# Substitutions in a helical minibinder against a Streptomyces DUF4232 protein

The binder covers a surface of strands and loops on the target, a DUF4232 domain-containing protein from Streptomyces. This surface offers exposed backbone groups, scattered charges and a few hydrophobic side chains. All structures and effects on binding described here are computed estimates, not experimental measurements.

Target sequence: MRIRTASVAAVTLGATVFAVTAGGSASASSIKGVGAAGTRCTAADVDIRIQPSNHDASNGGPATGLVRVRNTSGSDCTLDGFPGFKAVEGAQSVTAHHAGSAGSTITLLPGAEADSSLTYSNVNFRPGSGGSKLCAVNTDTVQIVLPGEKRAVNAKVMEGGIDNGRLILCGQPNVSAFALGGK

Starting design, 93 residues: MLTRFQILRLVNYGGQDFLKAVMKRKGKLTEKEEELLDKYHAKLLKRLTARGRALNRSSGGSVKEIAREFREIIKEEVEKAAEEFFDELYASQ

Backbone model:
Amino acid sequence: MRIRTASVAAVTLGATVFAVTAGGSASASSIKGVGAAGTRCTAADVDIRIQPSNHDASNGGPATGLVRVRNTSGSDCTLDGFPGFKAVEGAQSVTAHHAGSAGSTITLLPGAEADSSLTYSNVNFRPGSGGSKLCAVNTDTVQIVLPGEKRAVNAKVMEGGIDNGRLILCGQPNVSAFALGGK
Amino acid sequence: MLTRFQILRLVNYGGQDFLKAVMKRKGKLTEKEEELLDKYHAKLLKRLTARGRALNRSSGGSVKEIAREFREIIKEEVEKAAEEFFDELYASQ
């Protein structure tokens, strides 16, 4: 019934890359594989940014961007599934649909990145008139819920480039499950 | 040089800024007022597209520098289009 403390340090068993062992004379324990075994990435472990599309579809189709997560902690963590995605401007908001398969569990090493593909429209034409209508959201921030987490994190839209920190959403976007990012 | 799609994306941001500026000042529009808005919106998008293409042809700068310059042009043109729209709107009352 009871778990007794063995006074073993974090990483589940004690010794970290910082050589947390106070004596240094005896290796405290093996920490191999602990992070890969299922420690879920939390908001404290990661940096989350929205990258608007830097390439448009060649035929003028929907824009494609990324929800990008980087592990800023010193330990492996996992992502399994889709982000929650909600963008808000004033009284207006949009949430993303989940698109595609749930994929497999991603293990993020320290400094590694994972991406969810963001597919969206940034145009809104009036039916039959040829005029444009105001899009639902124009924002610099998106609320993101990591897979398996409950609390949202505000993720900034990346500055620089053409979009320079702006995300325009005309209708409901789609997000994919997280996959390891390309370099 | 900016690609065709990069120009169109920046033009679309300008169009949205124009629509927001009008809606913030006027609010709800009648059908006739919406037709006027559509006229000025279309004129703005056409002008911005032309200005973006011209900037590409004349610039020796990096993509970053061209984009920054085009954003300034867009800001000026949006303000002008909004003022022209309201000038005509109120002259017709």

The binder's first helix makes most of the starting contacts, reaching the target near Ser53, Asn122, Leu134 and Ile168. The second helix meets target Arg126 and Ser132, and the third meets the loop around target Ile162.

## F5L+Q16M+K20E+E34D

The first mutant, F5L+Q16M+K20E+E34D, is predicted to bind far more weakly than the starting design. No reliable complex emerges, so any explanation rests on the old contacts. In the first helix, methionine cannot reproduce Gln16's hydrogen bonds to the backbone of target Lys133 and Cys135. Glutamate at position 20 would replace a salt bridge to target Glu89 with like charges.

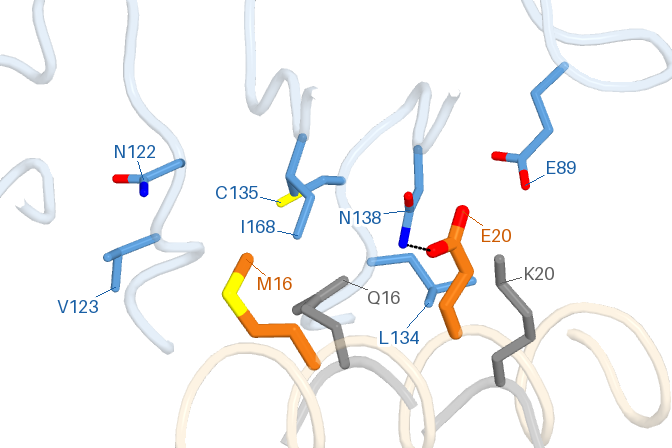
Q16M and K20E near target Glu89, Leu134 and Cys135, with old side chains gray, new ones orange and target residues blue. Throughout, dashed lines are the polar contacts of just the one model drawn; a bond that most other predictions lack is treated as absent in the text.

## F5Y+Q16E+H41Q

Carrying F5Y+Q16E+H41Q, the binder is expected to attach less firmly. Tyr5 moves from target Asp56 and Ser58 to Asn59 and Gly60, while Gln41, in the second helix, gains a hydrogen bond to the target's Ser132 backbone. Glu16 keeps the bond to Cys135 but loses the one to Lys133, plausibly because a carboxylate lacks glutamine's hydrogen bond donor.

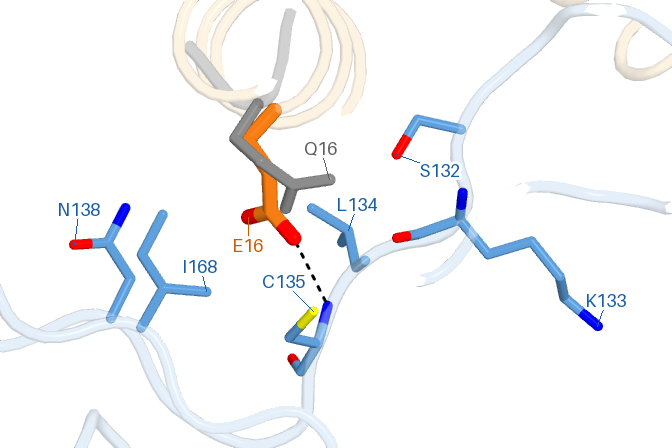
Q16E beside target Lys133, Leu134 and Cys135.

## Y13R+R71Y

The Y13R+R71Y mutant is modelled as a much looser binder than the starting design, with no dependable pose. Originally, Tyr13 hydrogen bonds to target Asp163 and lies against Arg166 and Ile168, while Arg71, in the third helix, bonds to the target backbone at Gly161 and Ile162. Both contact sets are altered at once, so neither substitution can be singled out.

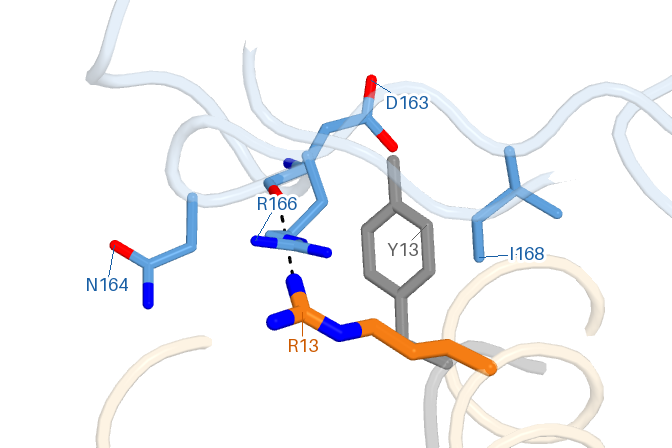
Y13R near target Asp163, Arg166 and Ile168.

## Q16S+M23V+E34I

For Q16S+M23V+E34I, the prediction is a probable impairment. Ser16 bonds to target Asn138, apparently too short to retain glutamine's contacts with Lys133, Leu134, Cys135 and Ile168. The binder shifts, and its Arg9 and Arg71 each lose a hydrogen bond to the target backbone. Neither Val23 nor Ile34 makes a lasting contact.

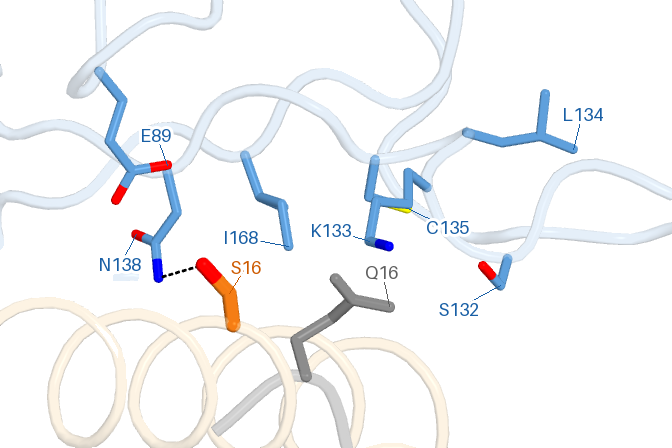
Q16S among target Lys133, Cys135 and Asn138.

## L8G+R71Y

The computed binding of L8G+R71Y is stronger than that of the starting design, making it the best design so far. Tyr71 rests on target Asn164 and bonds to its backbone, replacing arginine's bonds to Gly161 and Ile162. The binder repositions: Arg9 trades its salt bridge with target Asp163 for one with Glu159, and Glu34 settles against target Arg126.

Position 8 has no steady target contact as either residue, so any effect is presumably indirect. Since R71Y also appears in the weak Y13R+R71Y mutant, its value may depend on accompanying residues. Both substitutions are carried forward.

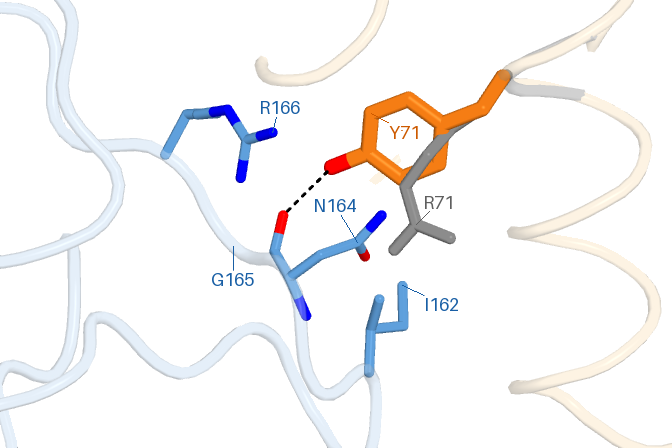
R71Y near target Ile162 and Asn164, with the old binder laid onto the new pose.

## R4L+Q16E+A67I

With R4L+Q16E+A67I, the binder is predicted to attach far less firmly than the best design so far, and its placement is uncertain. Arg4 has no stable contact to lose, and Ala67 only grazes target Ile162. Removing Gln16's donor to the target backbone is again a plausible cost, although the bulkier Ile67 could also contribute.

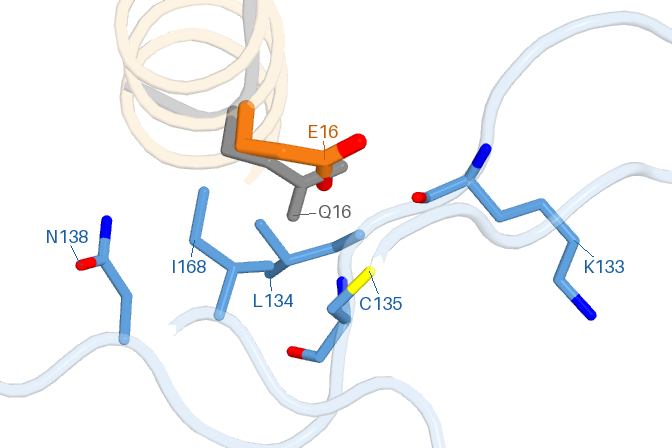
Q16E near target Lys133 and Cys135, with the mutant laid onto the earlier design's pose.

## F5Q+Q6I+K20Q+E34D

F5Q+Q6I+K20Q+E34D gives a much looser binder in the prediction, with no trustworthy complex. Neutral Gln20 cannot form a salt bridge with target Glu89, and the shorter Asp34 may struggle to reach target Arg126. The contacts of Phe5 with target Asn54 and Gln6 with target Glu159 are also at stake.

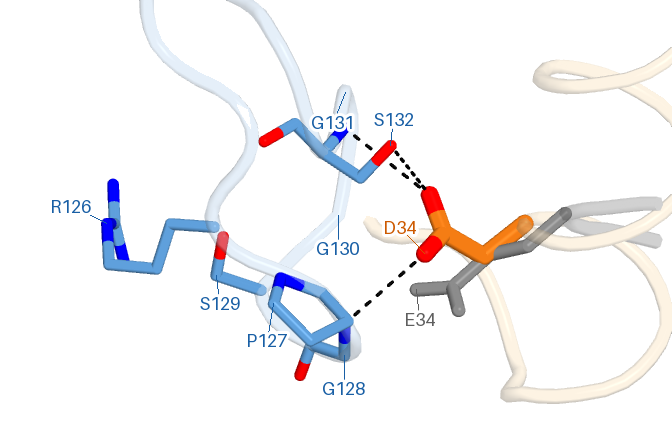
E34D beside the target loop from Arg126 to Ser132.

## R4K+K20F+H41T

The modelled effect of R4K+K20F+H41T is a probable large impairment. Phe20 lies against target Glu89, Leu134 and Asn138 but offers no charge to pair with the glutamate. Thr41 touches target Gly131 instead of Ser132, and Lys4 remains uninvolved. The pose shifts, undoing the Arg9 bridge to target Glu159 and the packing of Glu34 on target Arg126.

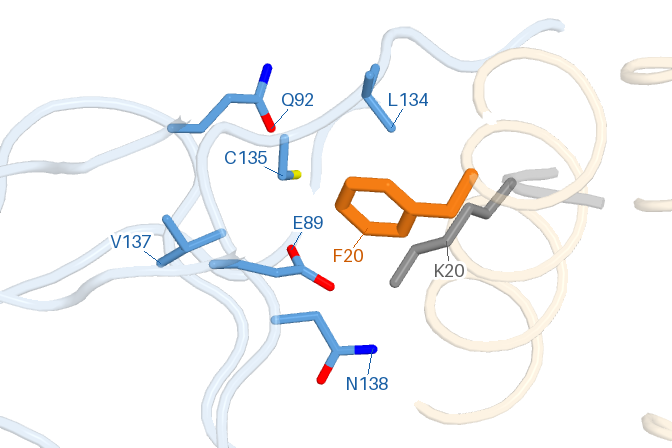
K20F against target Glu89, Leu134 and Asn138.

## R9Q+Y13M

Predicted binding for R9Q+Y13M is far weaker than for the best design so far. Arg9 contacts target Pro52, bonds to the Ser53 backbone and pairs with Glu159, whereas the shorter, neutral Gln9 only brushes the surface. Met13 preserves tyrosine's packing on target Arg166 and Ile168, which makes position 9 the likelier cause. Binder Tyr71 also loses its bond to the Asn164 backbone.

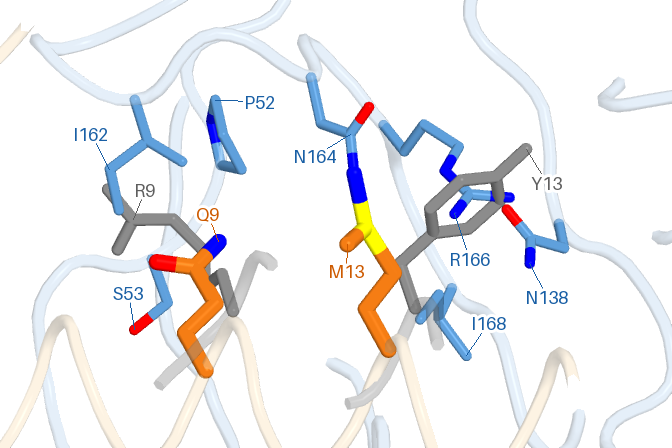
R9Q and Y13M near target Pro52, Ser53, Arg166 and Ile168.

## F5D+Q6N+Y13R

Bearing F5D+Q6N+Y13R, the binder is expected to hold much less firmly, and no credible pose is found. The substitutions shorten the side chains facing target Asn54 and Glu159 and replace the ring lying on Arg166 and Ile168. Without a reliable structure, their contributions remain unresolved.

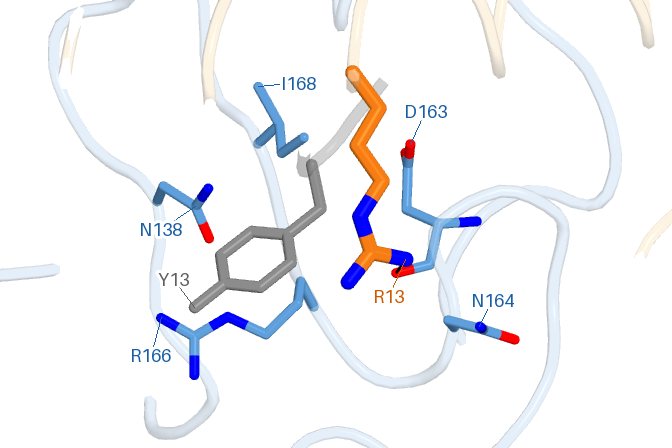
Y13R near target Asn164, Arg166 and Ile168.

## N12L+Y71E

N12L+Y71E is computed to be a looser binder than the best design so far. Leu12, in the first helix, touches target Asn122 and Val123 but cannot keep asparagine's bond to the Asn122 backbone. Glu71 barely reaches the loop where tyrosine bonds to target Asn164. New packing elsewhere, including on target Ile162, apparently fails to offset the lost hydrogen bonds.

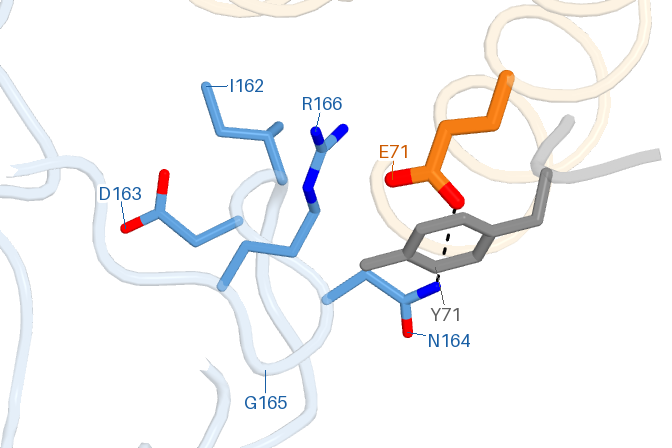
Y71E beside target Ile162, Asp163 and Asn164.

## L2F+Y13R+K64P

For L2F+Y13R+K64P, the prediction is a probable improvement, and all three substitutions join the best design so far. Arg13 bonds to the backbone of target Asn164 and lies against Arg166 despite their like charges. In the third helix, Pro64 sets its nonpolar ring on target Ile162, where lysine only skimmed Asp163. Phe2 makes no steady contact.

Binder Leu10, Met23 and Val63 gain contacts with target Glu159, Leu134 and Gly160, respectively. Y13R occurs in two much weaker mutants, so the gain is best assigned to this combination.

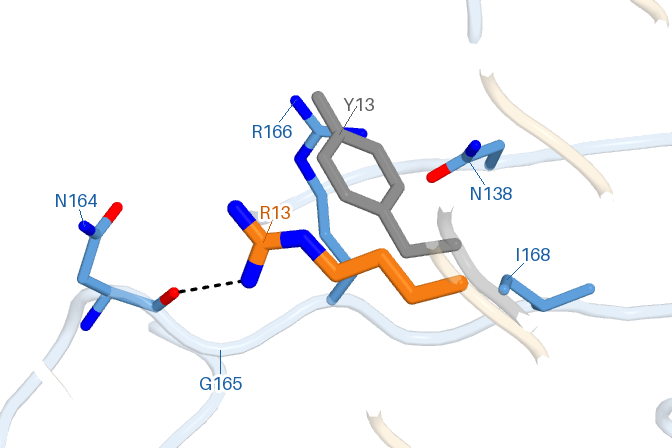
Y13R beside target Asn164 and Arg166.

## F5N+M23Q+K24E+A67V

The F5N+M23Q+K24E+A67V mutant has stronger predicted binding than the best design so far and replaces it. Where Phe5 only rests on target Asn54 and His55, Asn5 hydrogen bonds to the former and to the backbone of the latter. Val67 reaches target Glu159 and Ile162, which alanine scarcely touches. Gln23 retains contact with target Leu134, and Glu24 has no steady partner. Together, the gains appear to outweigh binder Asp17's lost links to target Asn138 and Arg166.

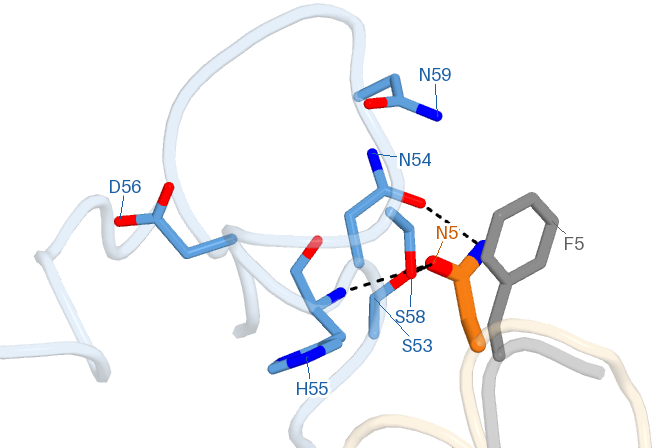
F5N beside target Asn54 and His55.

## R9F+L10E+Y71F

Carrying R9F+L10E+Y71F, the binder is predicted to attach far less firmly, with no well-defined pose. Phe9 can supply neither arginine's bond to target Ser53 nor its bridge to Glu159, and Glu10 would bring a negative charge beside that same glutamate. Phe71 lacks the hydroxyl for hydrogen bonding to target Asn164.

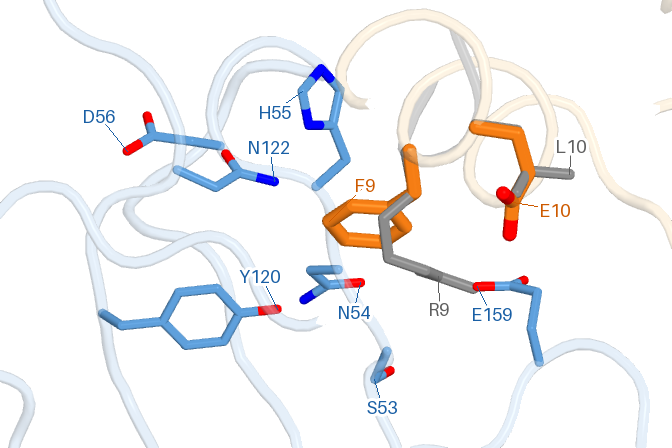
R9F and L10E near target Ser53, His55 and Glu159, with the mutant laid onto the earlier design's pose.

## S58T+V63T

S58T+V63T is modelled as about as tight a binder as the best design so far and is not adopted. Binder position 58 lies in a loop without lasting target contact. Thr63 touches target Gly160 more lightly than valine does, suggesting that this contact contributes little.

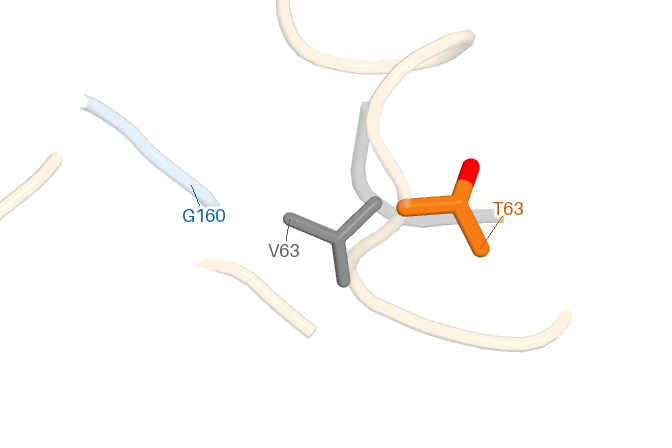
V63T beside target Gly160.

## The final design and the target's preferences

The best design overall carries L2F+F5N+L8G+Y13R+M23Q+K24E+K64P+A67V+R71Y. Its modelled interface is confident, and its predicted binding is far stronger than that of the starting design.

Final sequence: MFTRNQIGRLVNRGGQDFLKAVQERKGKLTEKEEELLDKYHAKLLKRLTARGRALNRSSGGSVPEIVREFYEIIKEEVEKAAEEFFDELYASQ

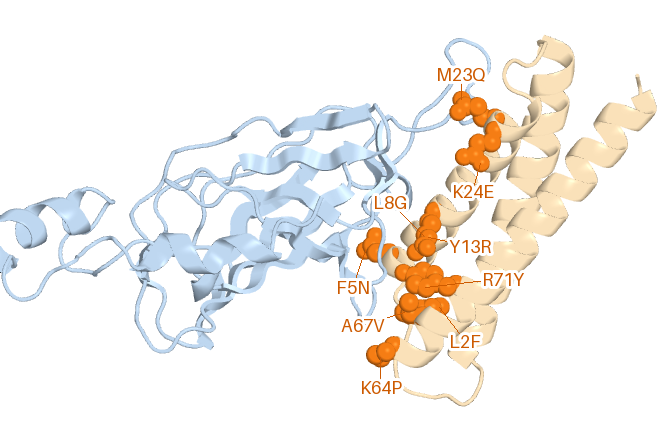
The final complex, with the target pale blue, the binder pale orange and side chains that differ from the start as orange spheres.

Because every mutant combines substitutions, preferences at single positions are inferences. The predictions favor a first helix that hydrogen bonds to exposed target backbone: Asn5 to His55, Arg9 to Ser53, Asn12 to Asn122, and Gln16 to Lys133 and Cys135. Arg13 can do likewise at Asn164, though only in some combinations. Complementary charges flank these bonds, with binder Arg9 and Lys20 pairing with target Glu159 and Glu89, and binder Glu34 and Asp38 with target Arg126.

Nonpolar contact is favored around target Leu134, met by binder Leu19, and Ile162, met by the compact Pro64 and Val67. Tyr71 offers target Asn164 both a ring and a hydroxyl. The predictions chiefly disfavor replacing Arg9, Gln16 or Lys20, as every mutant that does so fares worse. They also argue against acidic residues facing the target's glutamates and against trading a backbone hydrogen bond for hydrophobic contact alone.